Mutating a minibinder against a Catenulispora DUF3558 family protein

The target, a DUF3558 family protein from Catenulispora, possibly one domain of it: MRSKHIAMLAIATFLGATACSESGTVKSASPASAGVSSQESIADSAASSSSPAADPSPVVLDPCALVTKDEAQKVVGTPLDDAVKAGEESDSPSCTYTGPTSGPTAQVEVHVGPGAEKYYHLQRDGLQHVLQSAPGIGDEAWTDKDDLTIFVRKGDAWFAIHVVILDDSDKYIPRLRDAAKVAVARA

The starting binder, 94 residues long: MDLKEKARELARKFLEFLKKNGDSDDFDEEKYRHIKALLTQFLQRYIRDLDKLDDEDDREILRAEFVQHLESFAKKYGKPDFDFEEFLDYLEDA

Folding the sequences together gives this model.
Amino acid sequence: MRSKHIAMLAIATFLGATACSESGTVKSASPASAGVSSQESIADSAASSSSPAADPSPVVLDPCALVTKDEAQKVVGTPLDDAVKAGEESDSPSCTYTGPTSGPTAQVEVHVGPGAEKYYHLQRDGLQHVLQSAPGIGDEAWTDKDDLTIFVRKGDAWFAIHVVILDDSDKYIPRLRDAAKVAVARA
Amino acid sequence: MDLKEKARELARKFLEFLKKNGDSDDFDEEKYRHIKALLTQFLQRYIRDLDKLDDEDDREILRAEFVQHLESFAKKYGKPDFDFEEFLDYLEDA
């Protein structure tokens, strides 16, 4: 079982995972930025992540129940096939809806669990994507326009909704927010 | 080799593996083209992002997400008993 994870690392080396240039990309962006007040629970002005209320409560979400096929179809605007589950034993179970081969190329992928939080931090901190706050969805929500994704936290639960589509357009961002509002009510 | 061509090559290898080792007797040209387009877009993003990451833990997170997405492709278009470790070994040999 553990050898599967080791074999996965080998793919990365095959794809040219040379020791990166020593770019030394040290982001100190994590804590000292965002205007987080050290002393008080800040009202939700510029920092939607101001609540440190996180007693960890493990919440296990079913990603296919969180966003239904009909809801995923509303996001991409085209028919989708029934969901496929993956990573059911991982820390980021996922549910993927894919368009039929007779129609437009589209996917909606839903991630849940601790791995969805890791994915959010990978995009924000590792890849340094500029995320936009989506207030009013869970405790915090962030859209990634470059990768057509929304990340949402409610309590200790994280999920992400990701769109793959050839028509890379900003029109999907409002639809991702709408789907996330519905999904977070189920979280 | 540029990023787009590398992604197309990997997508082609994955689809050839599915055809060889899966239940893909009805793998017609329209189905192949559709799946290849999805895979190419996904792989292009993965290769681009992997090149940007220095931290090995971040690279492992990206790899895990990548493999899980390939698992979903295999489940949808391959056999129910698709051997994912065999595919990873195939990629290392190619």
């Amino acid at each position: 079982m553990r050898s599967k994870h080791i074999a996965m690392l080998a793919i990365a080396t095959f794809l040219g995972a040379t020791a990166c240039s020593e770019s030394g990309t040290v982001k100190s962006a994590s804590p000292a930025s965002a205007g987080v007040s050290s002393q008080e629970s800040i009202a939700d002005s510029a920092a939607s992540s101001s609540s440190p209320a996180a007693d960890p409560s493990p919440v296990v979400l079913d990603p296919c129940a969180l966003v239904t096929k009909d809801e995923a179809q509303k996001v991409v605007g085209t028919p989708l096939d029934d969901a496929v589950k993956a990573g059911e034993e991982s820390d980021s179970p996922s549910c993927t809806y894919t368009g039929p081969t007779s129609g437009p190329t589209a996917q909606v992928e839903v991630h849940v669990g601790p791995g969805a939080e890791k994915y959010y931090h990978l995009q924000r901190d590792g890849l340094q994507h500029v995320l936009q706050s989506a207030p009013g969805i869970g405790d915090e929500a962030w859209t990634d326009k470059d990768d057509l994704t929304i990340f949402v936290r409610k309590g200790d639960a994280w999920f992400a909704i990701h769109v793959v589509i050839l028509d890379d357009s900003d029109k999907y961002i409002p639809r991702l927010r709408d789907a996330a509002k519905v999904a977070v009510a189920r979280a | 080799m540029d990023l787009k061509e590398k992604a197309r090559e990997l997508a082609r290898k994955f689809l050839e593996f599915l055809k060889k080792n899966g239940d893909s007797d009805d793998f017609d040209e329209e189905k192949y083209r559709h799946i290849k387009a999805l895979l190419t877009q996904f792989l292009q993003r993965y290769i681009r992002d992997l090149d940007k990451l220095d931290d090995e833990d971040d690279r492992e997170i990206l790899r895990a997400e990548f493999v899980q997405h390939l698992e979903s492709f295999a489940k949808k278009y391959g056999k129910p008993d698709f051997d994912f470790e065999e595919f990873l070994d195939y990629l290392e040999d190619a």

Let's begin with the site. The binder meets the target mainly through its second and third helices. Helix 2 runs past the target's Thr101, Gln107, Leu166 and Asp147. The loop that follows and the start of helix 3 cover a hydrophobic patch formed by target Leu122 and Leu127. The rest of helix 3 crosses a sheet, reaching target Val84, Ala86 and Glu109, with Asp81 and Glu88 in neighbouring loops.

Every structure and outcome here comes from computer prediction, and none has been confirmed by experiment. Each candidate mutates the best binder so far, the working design, and is compared with it.

1. Our first candidate, p.Arg45Asn + p.Lys76Pro, is expected to reduce affinity. Binder Arg45 has a salt bridge to target Asp147 and a hydrogen bond to Tyr119, while the shorter, neutral asparagine holds no steady contact. Binder Lys76 pairs with target Asp81 and lies against Val84 and Thr98; proline, which tends to disrupt helices, only grazes Thr101. The binder shifts, also losing its Arg48 salt bridge and Gln41 hydrogen bond. Either mutation could be responsible, and we keep the starting design.

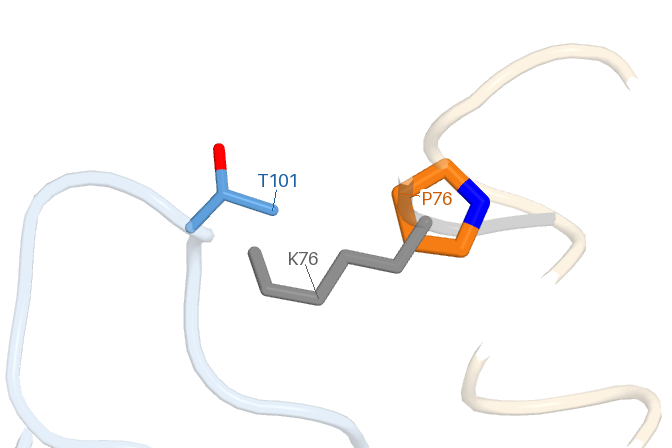
p.Lys76Pro near target Thr101, with the old binder overlaid on the new pose; in close-ups the old side chain is gray, the new one orange and target residues blue. Throughout, dashed lines are the polar contacts of just the one model drawn; the description keeps to bonds found in a majority of the models.

2. With p.Tyr77Trp, predicted affinity is about unchanged. The binder's tyrosine only brushes target Thr98 and Gly99, and tryptophan likewise brushes Thr98 and Thr101. A larger ring seems to find little to hold at this edge, so tyrosine stays.

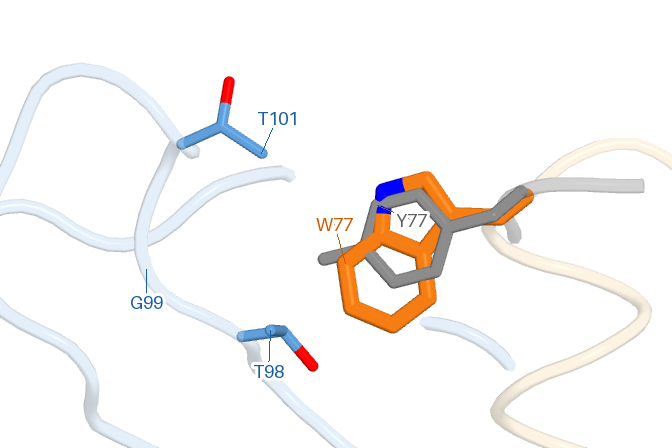
p.Tyr77Trp beside target Thr98, Gly99 and Thr101.

3. Next comes p.Phe73Ile, a predicted gain. The binder's phenylalanine makes only glancing contact with target Gln107, isoleucine makes no steady contact, and binder Arg45 loses its hydrogen bond to target Tyr119. These contacts don't explain the result, though the smaller side chain might let the binder's helices settle differently. This becomes the working design.

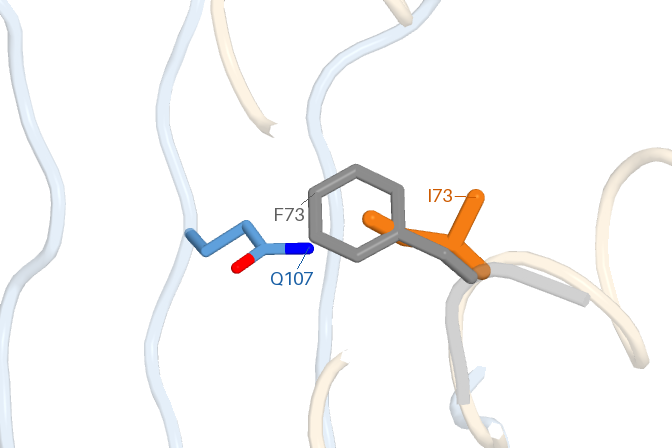
p.Phe73Ile near target Gln107.

4. The pair p.Leu53Arg + p.Leu88Phe gives a predicted loss. Binder Leu53 rests on target Leu122, Gly126 and Leu127. Arginine keeps the last two and hydrogen-bonds to the Gly126 backbone, but lets go of Leu122. At binder position 88, phenylalanine loses leucine's contact with target Ile6. The pose moves, making some new contacts but breaking the salt bridge from binder Arg45 to target Asp147. A charge may suit the leucine patch poorly, although we can't separate the two mutations. Neither is kept.

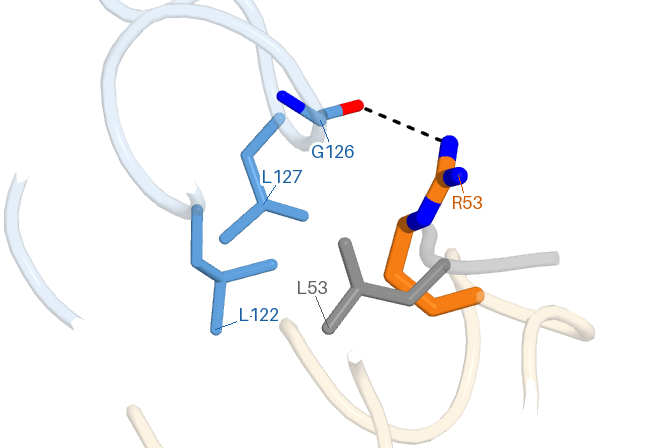
p.Leu53Arg with target Leu122, Gly126 and Leu127, the old binder overlaid on the new pose.

5. Now p.Asp49Ser + p.Leu53Arg, which is expected to reduce affinity sharply. In the working design, both binder positions touch target Leu127, and Asp49 sits near the like charge of target Asp147. The candidate cannot be placed on the target with confidence, so we have no new contacts to read. Arg53 has now appeared in two predicted losses, which casts suspicion on it, though it is never tried alone. The working design stands.

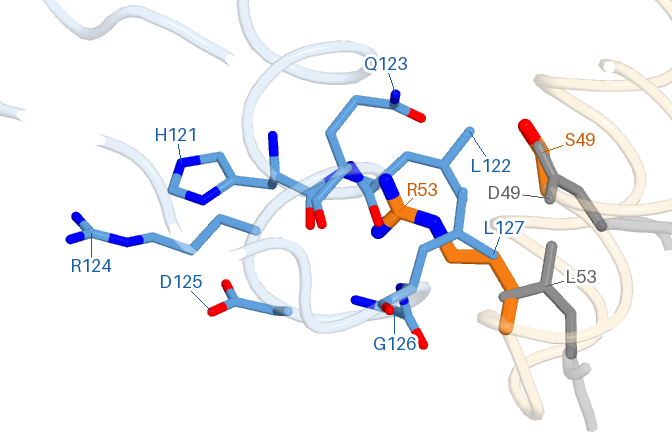
p.Leu53Arg and p.Asp49Ser beside the target stretch from His121 to Leu127, with the candidate overlaid on the earlier design's pose.

6. For p.Glu71Tyr + p.Lys75Ile, the prediction is a loss of affinity. Tyrosine removes a binder negative charge near target Glu88, but hardly reaches Ala86, on which the glutamate rests. Isoleucine keeps binder Lys75's contact with target Val84 but gives up its salt bridge to Glu88 and its hydrogen bond to the Lys85 backbone. The pose shifts, and binder Gln68 loses target Gly87 and Ser90. The missing polar bonds plausibly outweigh any relief of repulsion, and we drop both mutations.

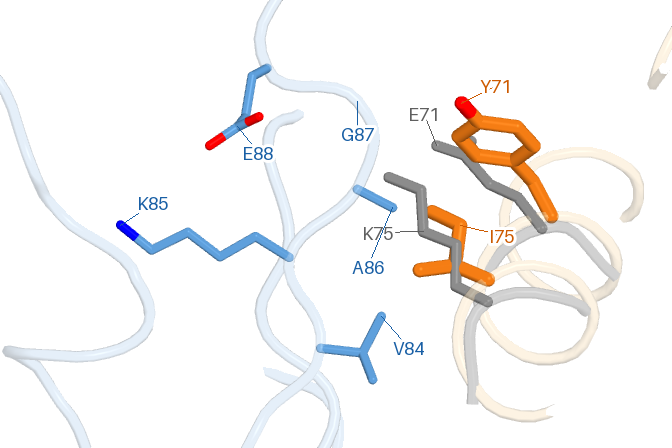
p.Glu71Tyr and p.Lys75Ile along target Val84 to Glu88.

7. The combination p.His34Arg + p.Phe42Trp is expected to reduce affinity. Binder His34 lies against target Thr101 and Thr105; arginine trades Thr105 for Ser102 and bonds to the Thr101 backbone. At binder position 42, tryptophan keeps the contact with target Val164 and adds a hydrogen bond to Glu109, while binder His69 stops packing against that glutamate. The larger residues may be crowding their neighbours, but the contacts give no clear cause. We keep neither.

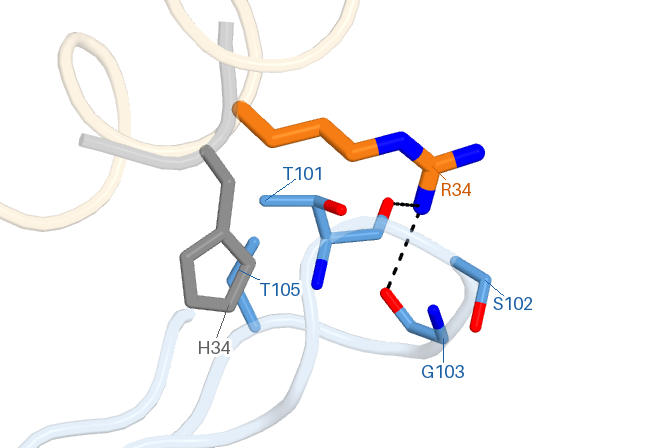
p.His34Arg with target Thr101, Ser102, Gly103 and Thr105, the old binder overlaid on the new pose.

8. On its own, p.Gln41Leu makes no real difference to predicted affinity. The binder's glutamine hydrogen-bonds to the backbone of target Ile165 and touches Leu166. Leucine cannot make that bond, but in a shifted pose it nestles against both Val164 and Leu166. This looks like an even trade of polar for hydrophobic contact, and glutamine stays.

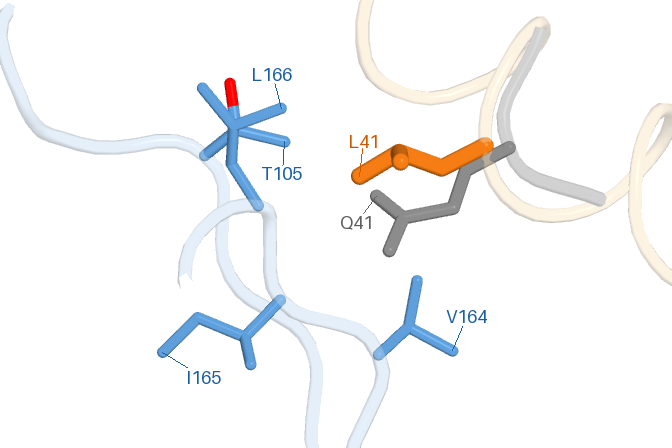
p.Gln41Leu among target Thr105, Val164, Ile165 and Leu166, the old binder overlaid on the new pose.

9. Take p.Leu53Tyr + p.Glu92Ser, where predicted affinity holds roughly level. The binder's tyrosine covers the same target residues as leucine: Leu122, Gly126 and Leu127. Neither residue at binder position 92 makes steady contact. The pose adjusts and picks up a few contacts elsewhere, without net benefit. The patch appears to accept a ring as well as an aliphatic side chain, but the working design is unchanged.

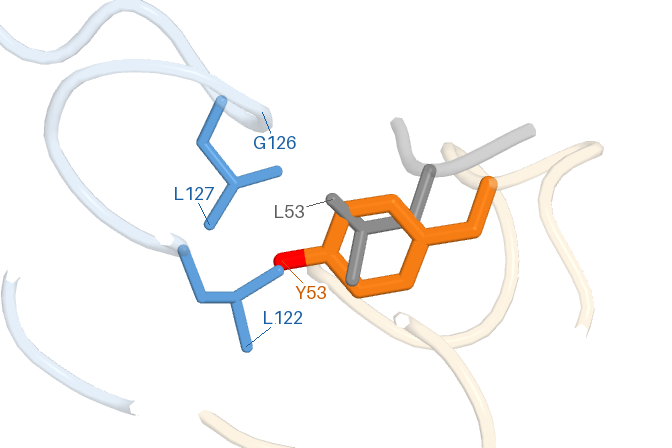
p.Leu53Tyr against target Leu122, Gly126 and Leu127, the old binder overlaid on the new pose.

10. The candidate p.Phe42Leu + p.Lys52Met is predicted to be about neutral. Leucine takes over the binder phenylalanine's contact with target Val164, and methionine makes less contact with target Leu127 than lysine does. Although the pose shifts, neither the ring at 42 nor the charge at 52 seems essential. We carry neither mutation forward.

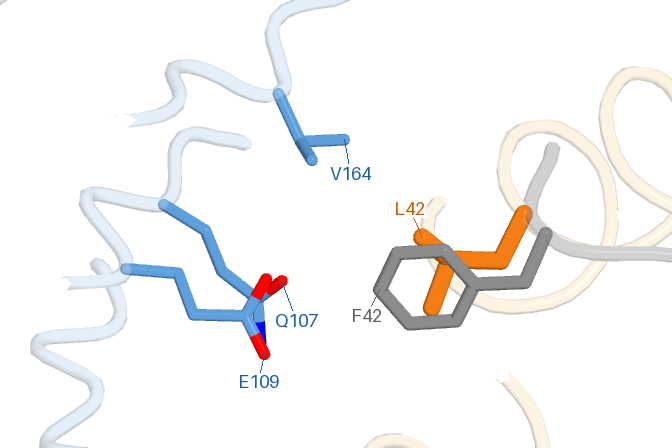
p.Phe42Leu near target Gln107, Glu109 and Val164.

11. The single mutation p.Lys75Met brings a predicted loss. Methionine is long and flexible like the binder's lysine, and still lies against target Val84. But it has no charged amino group, so the Glu88 salt bridge and the Lys85 backbone hydrogen bond both disappear. With nothing else mutated, this is good evidence that the polar tip matters, and it fits candidate 6. Lysine stays.

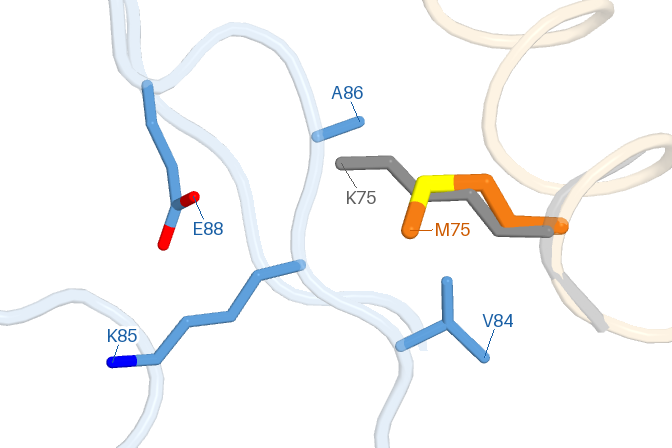
p.Lys75Met with target Val84, Lys85, Ala86 and Glu88.

12. With p.Ser72Thr + p.Lys75Arg, we expect essentially the same affinity. Arginine reproduces all of the binder lysine's contacts with target Val84, Lys85 and Glu88, consistent with a need for positive charge. Threonine's extra methyl group firms up serine's faint contact with target Val84 and Thr96. Elsewhere, binder Gln68 loses its bond to target Ser90, and binder His69 its packing on target Glu109. The working design remains as it is.

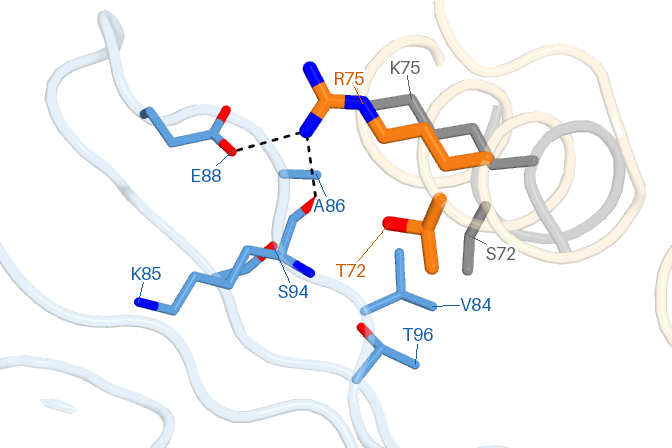
p.Lys75Arg and p.Ser72Thr near target Val84, Lys85, Ala86, Glu88, Ser94 and Thr96.

13. The pair p.Phe42His + p.Asp49Tyr is expected to enhance affinity. At binder position 42, histidine exchanges contact with target Val164 for a hydrogen bond to Gln107. At 49, tyrosine removes the negative charge facing target Asp147, hydrogen-bonds to that aspartate, and spreads its ring over Leu127 and His129. The pose shifts, with binder His34 now bonding to the target's Gly99 backbone, and a few contacts are lost. Turning a repulsion into a bond is an attractive explanation, but the histidine may contribute too. Both enter the working design.

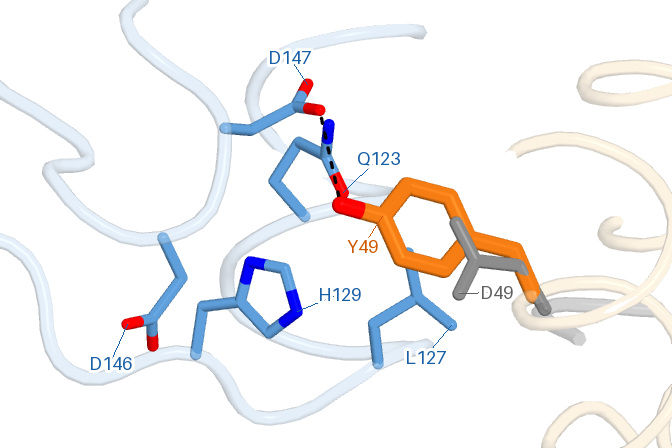
p.Asp49Tyr among target Gln123, Leu127, His129, Asp146 and Asp147, the old binder overlaid on the new pose.

14. For p.Arg63Leu, predicted affinity scarcely moves. The binder's arginine has no steady partner, whereas leucine touches Met8 in a helix near the target's N terminus. Binder Lys13, Ala64 and Gln68 also gain contacts with that end of the target. These additions evidently count for little, and arginine stays.

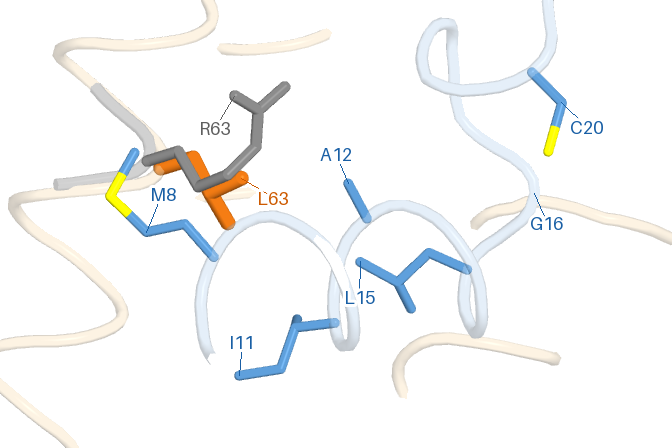
p.Arg63Leu near target Met8, Ile11, Ala12, Leu15, Gly16 and Cys20.

15. Here p.Leu10Tyr + p.Ile47Phe yields a predicted gain. Binder Leu10 already touches target Phe14, and tyrosine keeps that contact. Binder Ile47 has no steady partner, but phenylalanine reaches Phe14, and binder Leu43 and Tyr46 join in. A largely aromatic pocket around this hydrophobic ring is a likely reason, though we can't credit either mutation alone. Both are carried forward.

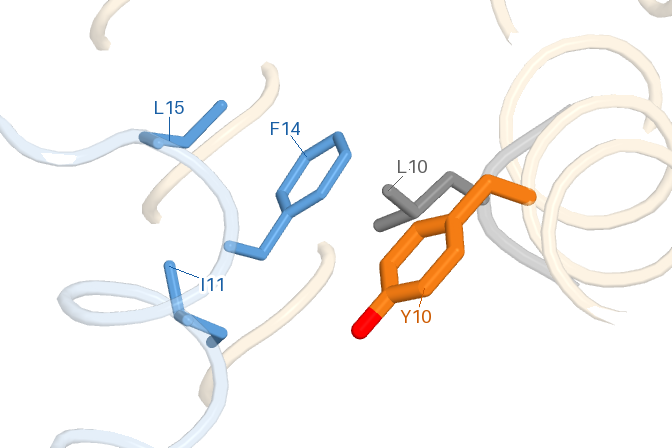
p.Leu10Tyr with target Ile11, Phe14 and Leu15.

That brings us to the best design overall, which carries p.Leu10Tyr + p.Phe42His + p.Ile47Phe + p.Asp49Tyr + p.Phe73Ile. It shows a large predicted gain in affinity over the start, and its modelled interface is confident.

Its sequence: MDLKEKAREYARKFLEFLKKNGDSDDFDEEKYRHIKALLTQHLQRYFRYLDKLDDEDDREILRAEFVQHLESIAKKYGKPDFDFEEFLDYLEDA

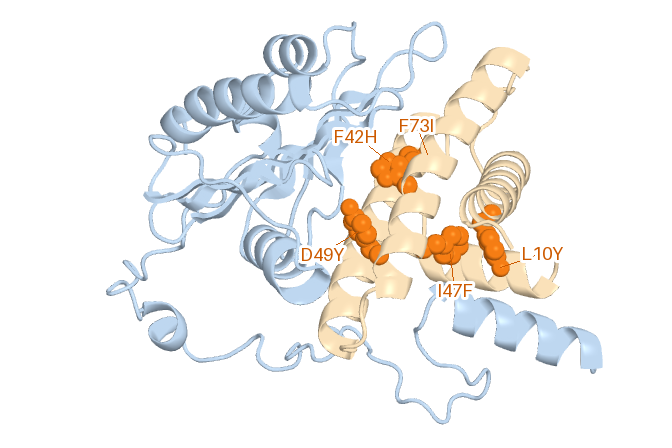
The whole final complex, with the target pale blue, the binder pale orange and the side chains that differ from the start as orange spheres.

So what does this target want? The predictions favor a long, positive side chain at binder position 75, lysine or arginine, to reach target Glu88 and the Lys85 backbone. They favor leucine or tyrosine at 53, over the target's leucine patch. On the evidence of paired mutations, they favor tyrosine at 49 facing target Asp147 together with histidine at 42 facing Gln107, and aromatic residues at 10 and 47 around target Phe14. Isoleucine is preferred to phenylalanine at 73, for reasons that remain unclear.

The modelled interface also rests on salt bridges from binder Arg45 and Lys76 to target Asp147 and Asp81, and on hydrogen bonds from binder His34, Gln68 and His69. Binder positions 41, 63 and 77 tolerate the alternatives tried. The predictions argue against a hydrophobic residue at 75 and, less directly, against arginine at 53, giving up both of those salt bridges, or enlarging 34 and 42 together.